The target is a bacterial SCP2 sterol-binding domain-containing protein. Its site is mostly helical, with a hydrophobic patch bordered by lysines and arginines. The binder is a 66-residue minibinder that presents two helices to this surface. Every structure and binding outcome here comes from computation, and none from measurement.

Target sequence: MGEIRIIGELNGLGATLLPIMEQNVDNPDRMKKLRGITGSLTATEKSTGVTITIIFDKGAISLKDGPVEKPSAALWADFETVAAYSSGELNPVVGVITGRIKVRGNILKLLKMATIVRSD

Starting binder, the first lead: EEEEEDDDDDEEINRYFERILKILKKAIKKAKDLGDEDAVKVLNEYVKKLEELKKRVEEQMKAEKS

Folding the sequences together gives this model.
Amino acid sequence: MGEIRIIGELNGLGATLLPIMEQNVDNPDRMKKLRGITGSLTATEKSTGVTITIIFDKGAISLKDGPVEKPSAALWADFETVAAYSSGELNPVVGVITGRIKVRGNILKLLKMATIVRSD
Amino acid sequence: EEEEEDDDDDEEINRYFERILKILKKAIKKAKDLGDEDAVKVLNEYVKKLEELKKRVEEQMKAEKS
Repeated sequence: MGEIRIIGELNGLGATLLPIMEQNVDNPDRMKKLRGITGSLTATEKSTGVTITIIFDKGAISLKDGPVEKPSAALWADFETVAAYSSGELNPVVGVITGRIKVRGNILKLLKMATIVRSD
Repeated sequence: EEEEEDDDDDEEINRYFERILKILKKAIKKAKDLGDEDAVKVLNEYVKKLEELKKRVEEQMKAEKS
């Protein structure tokens, strides 16, 4: 059974996403897709600069305040865009090509790791 | 126990790219039929960005199989 381990203080972006991540670690179908991933995803809310990093280690998932040195992937979006992705209203590829989501790093891993915050 | 469904995730991602490209191509044809040159220009830029993104994902998929 996967758990979300919190490293340090939980910032507002982390607090918003944590309940969704907790639902997903209780979902066997979602975790089947995530168990094979080792890597990290840094997410930054563009208007405030608030940053979290989600760390994946073979089914162990950690949520950290702030960035890490060499994340597998990084993304930048505002809160409304994060909510649209999480609810299933926004296709992540459409978000990237239209400029709503800025991305760096390993795009394939980013697409897989970001499913941890999907609520639908 | 290992599962064969890892390929389903990668194929689903590829299907997303193909679906979006198809939608964009249909939209470009409609914009051309309407003479909306600004829309054609914007939609062609989206196709270019989609193809660049797809190429990056395909490179990662090859790296995982090697």

## Variant 1: position 50

Q: What does L50F, in the binder's second helix, do?

A: It is predicted to be tolerated, and the current lead stays. L50 rests against target I97, and the larger ring also reaches V93. Other contacts come and go, with no clear net benefit.

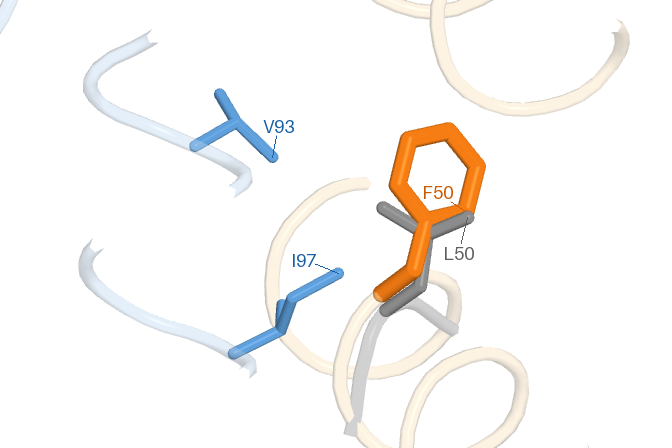
L50F beside target V93 and I97, with the old side chain gray, the new one orange and target residues blue. Only one of the repeated predictions is pictured each time, with dashes for its possible hydrogen bonds; some don't hold up in repeat predictions, and the text doesn't count them.

## Variant 2: positions 20, 49, 60 and 64

Q: How do I20L, K49P, Q60M and E64K fare together?

A: The variant ranks worse and is dropped. It yields no reliable pose, so no single mutation can be blamed. Proline may disrupt the second helix where K49 met target I97, and E64K puts a positive charge where a salt bridge to target K112 stood.

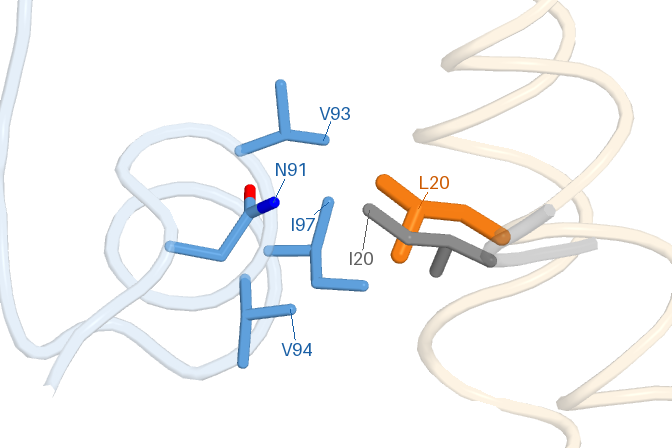
I20L laid onto the earlier design's pose, near target N91, V93, V94 and I97.

## Variant 3: positions 13 and 53

Q: What happens with I13Y and L53F, one in each helix?

A: The pair is predicted to be damaging and is not kept. In the current lead, I13 contacts target L111, while L53 nestles among target V93, V96 and I107. The variant cannot be placed confidently, perhaps because one or both rings crowd these aliphatic contacts.

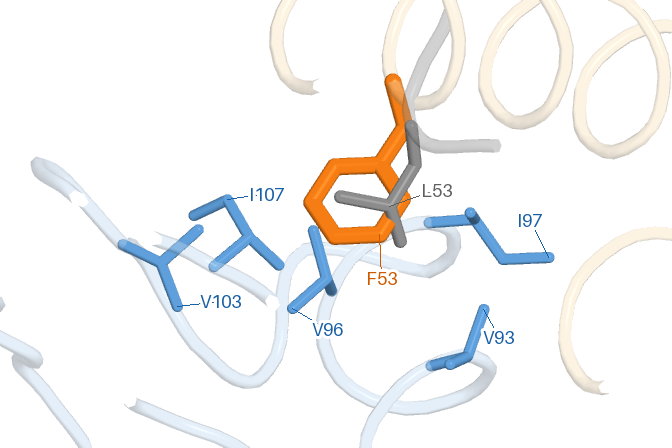
L53F with target V93, V96, I97, V103 and I107.

## Variant 4: position 5

Q: What follows from E5G, early in the first helix?

A: The ranking is essentially unchanged, so the current lead stands. Glycine gives up E5's contact with target K32, and salt bridges rearrange elsewhere. This side chain appears dispensable.

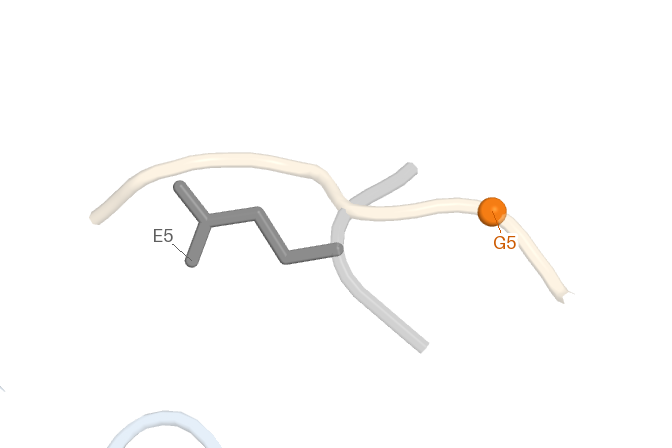
E5G with the old binder laid onto the new pose, and no target residue close enough to draw.

## Variant 5: positions 9 and 20

Q: What comes of D9A and I20A in the first helix?

A: The variant is predicted to bind much more tightly and becomes the current lead. A9 loses the salt bridge to target K33 and only grazes K112. A20 keeps target V93 but releases V94. Meanwhile, binder E12 pairs with K33, and binder Y16 engages target N91 and P92.

Smaller side chains may let the helix settle better. Yet those added contacts also appear with L50F, so they do not fully explain the gain, and neither alanine can take sole credit.

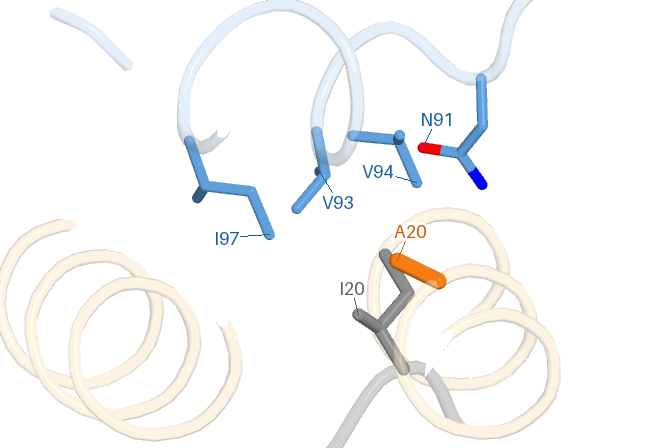
I20A with target N91, V93, V94 and I97.

## Variant 6: position 10

Q: How does D10N, which removes a charge facing target K112, compare?

A: It ranks better and is carried forward. The salt bridge to K112 becomes a hydrogen bond, and binder E12 gains a salt bridge to target R30. A neutral amide may keep the polar contact while easing repulsion within this very acidic stretch of the binder.

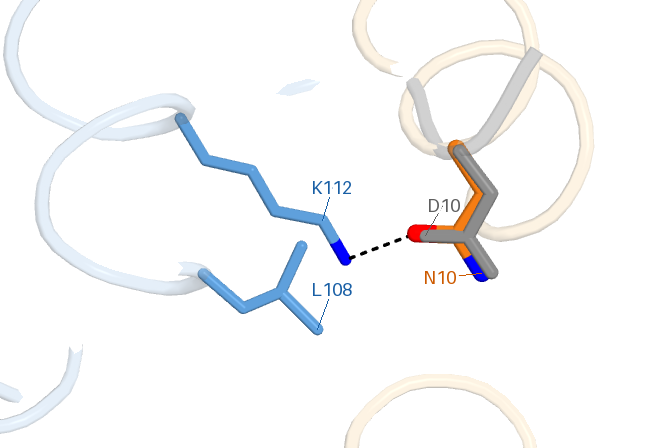
D10N near target L108 and K112.

## Variant 7: position 57

Q: What is the effect of V57Y in the second helix?

A: It is predicted to be severely damaging, and valine stays. V57 sits against target I107, whereas tyrosine meets L108 instead. Binder I13 loses target L108 and binder L50 loses target V93, suggesting that the substitution disturbs how both helices sit.

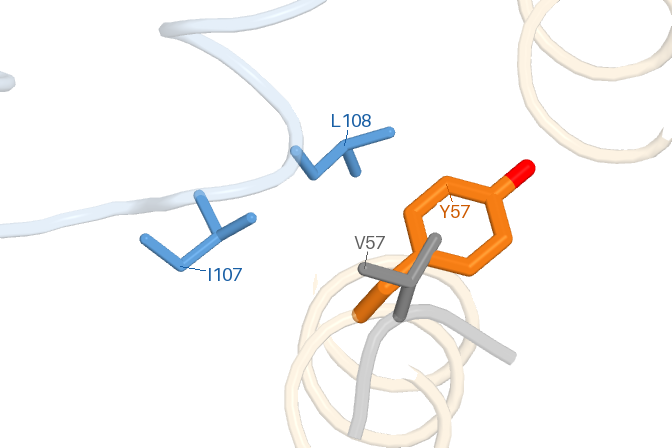
V57Y beside target I107 and L108.

## Variant 8: positions 5 and 12

Q: What if E5D and E12D shorten two acidic side chains?

A: Predicted binding holds about level, and neither is adopted. Binder position 5 moves its salt bridge from target R35 to K32. Position 12 keeps target K33 but loses R30. This basic rim seems to accept several pairings.

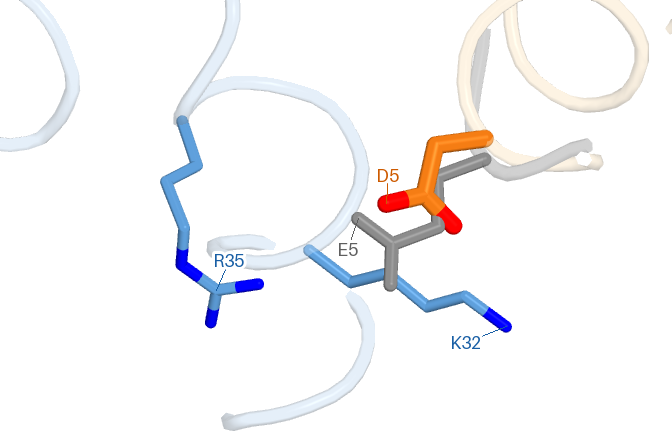
E5D near target K32 and R35.

## Variant 9: positions 17 and 60

Q: Where do F17L and Q60K leave the design?

A: It ranks far worse, and both are discarded. In the current lead, F17 covers target V93 and L111, and Q60 lies against target L108. No dependable pose emerges. Lost aromatic packing or a new positive charge near a basic surface could be responsible.

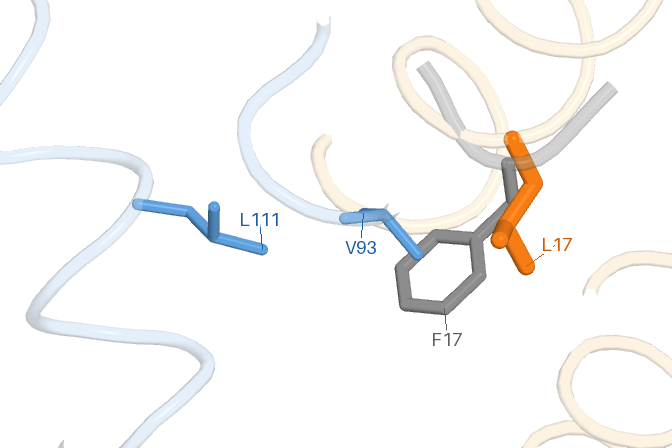
F17L with target V93 and L111.

## Variant 10: positions 23 and 53

Q: What do I23T and L53W bring?

A: Binding is predicted to be much weaker, so the current lead remains. I23 only brushes target N91 and V94, and threonine makes no lasting contact. W53 keeps target V96 and I107 and adds V103, but binder I13 loses target L108. The bulky ring may displace the helices, though its effect is not isolated.

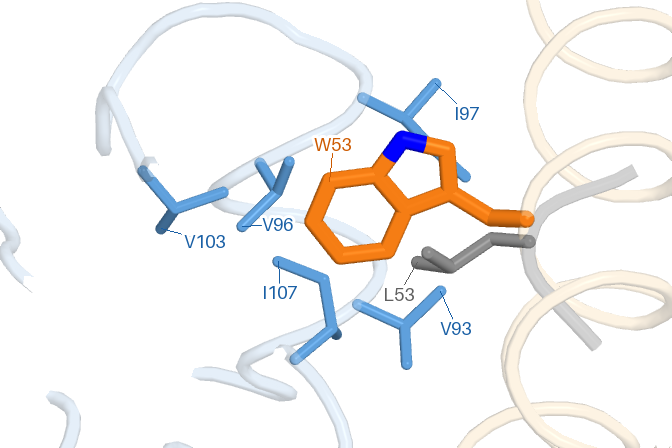
L53W among target V93, V96, I97, V103 and I107.

## Variant 11: position 57

Q: How does the polar substitution V57Q fare?

A: It ranks far worse and is set aside. Glutamine leaves target I107 and only skims L108, while binder L50 again loses target V93. Together with V57Y, this suggests that the position needs a compact, nonpolar side chain.

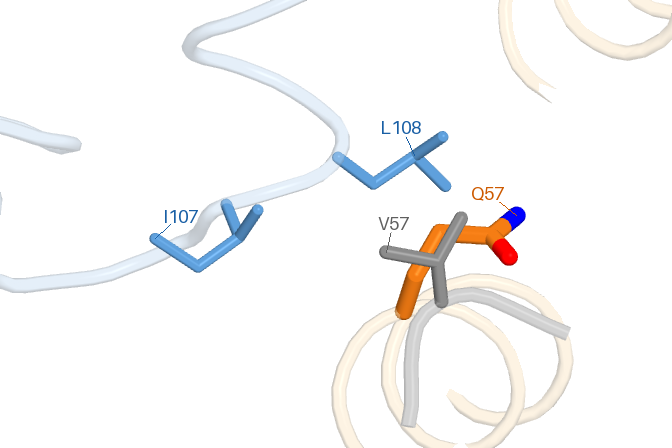
V57Q beside target I107 and L108.

## Variant 12: positions 6 and 60

Q: What results from D6T and Q60L?

A: The pair is predicted to be advantageous and joins the current lead. D6 had no consistent target contact, and T6 lightly meets target K112. L60 keeps glutamine's contact with target L108 and adds N106. Leucine plausibly suits that hydrophobic neighbor, but the threonine may contribute too.

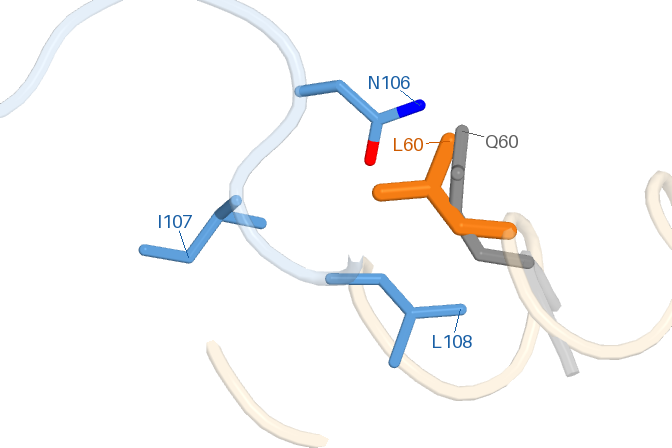
Q60L with target N106, I107 and L108.

## Variant 13: positions 1, 8, 16 and 19

Q: What about E1S, D8A, Y16F and R19T together?

A: This variant ranks better, and all four are kept. F16 retains the backbone hydrogen bond to target N91 and the contacts with P92 and R118, and adds T115. A8 lightly meets target K32 and K33, where D8 leaned on K33. Binder position 19 still just brushes target N91, and position 1 remains unengaged. Elsewhere, binder E12 regains the salt bridge to target K33 that it lost in variant 12, and binder L60 loses target N106. The gain cannot be assigned to one mutation.

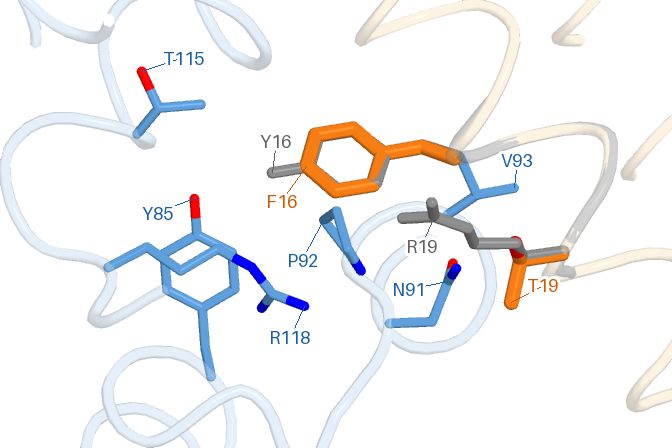
Y16F and R19T near target Y85, N91, P92, V93, T115 and R118.

## Variant 14: positions 16 and 50

Q: What happens when F16Y is paired with L50M?

A: The pair is predicted to be tolerated, leaving the current lead in place. Y16 holds target N91, P92 and T115 but loses R118. M50 keeps target I97 but loses V93. Either ring seems to serve at position 16, which cautions against crediting Y16F alone for the previous gain.

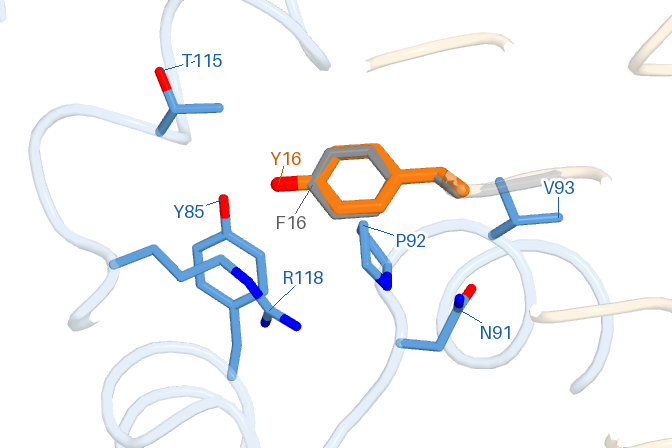
F16Y with target Y85, N91, P92, V93, T115 and R118.

## Variant 15: positions 2 and 46

Q: How do E2G and Y46F compare?

A: They rank about even with the current lead and are not carried forward. G2 forfeits a salt bridge to target K58, while F46 covers target I97 and T98 as tyrosine did. Neither that bridge nor the hydroxyl appears essential.

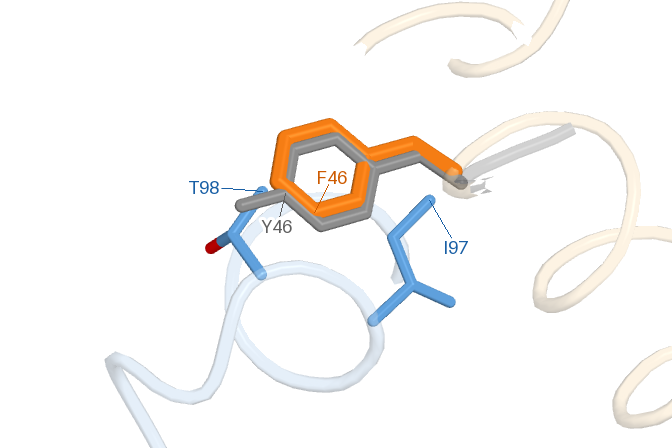
Y46F against target I97 and T98.

## Variant 16: positions 2, 9, 17 and 53

Q: What is the result of E2R, A9Y, F17Y and L53A?

A: The set is predicted to be highly damaging and is dropped. With no trustworthy pose, the causes remain guesses. R2 may repel target K58, and Y9 may crowd target K33 and K112. Y17 brings a hydroxyl toward target V93, while A53 removes bulk that met target V96 and I107.

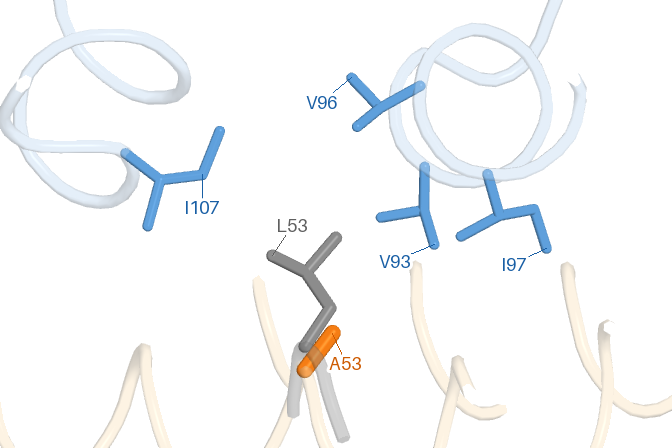
L53A laid onto the earlier design's pose, near target V93, V96, I97 and I107.

## The final design

Variant 13 is the best overall. It carries E1S, D6T, D8A, D9A, D10N, Y16F, R19T, I20A and Q60L, ranks far better than the start, and has a confidently predicted interface.

Final binder: SEEEETDAANEEINRFFETALKILKKAIKKAKDLGDEDAVKVLNEYVKKLEELKKRVEELMKAEKS

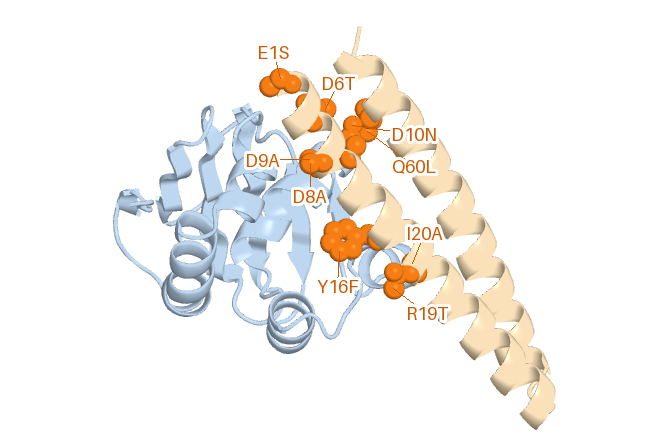
The whole final complex, with the target pale blue, the binder pale orange and side chains that differ from the start as orange spheres.

## What this target wants

The predictions favor hydrophobic side chains of the right size across the central patch. Binder F17 and a small A20 meet target V93, while L53 meets target V96 and I107. Binder I13, L60 and M61 gather around target L108. Valine is favored at binder position 57, although its direct contact does not persist in the final model.

There is more freedom at binder positions 16 and 46, which accept phenylalanine or tyrosine, and at 50, which accepts leucine, phenylalanine or methionine.

At the basic rim, the predictions favor selective pairing over a dense run of acids. Binder E12 bridges to target R30 and K33, and binder E64 to target K112. The favored design has neutral residues at positions 6, 8, 9 and 10, with N10 hydrogen-bonding to K112.

The clearest things to avoid are tyrosine and glutamine at binder position 57. Changes to I13, F17 or L53, a helical proline and added positive charges also look risky, though each is tested only alongside other mutations.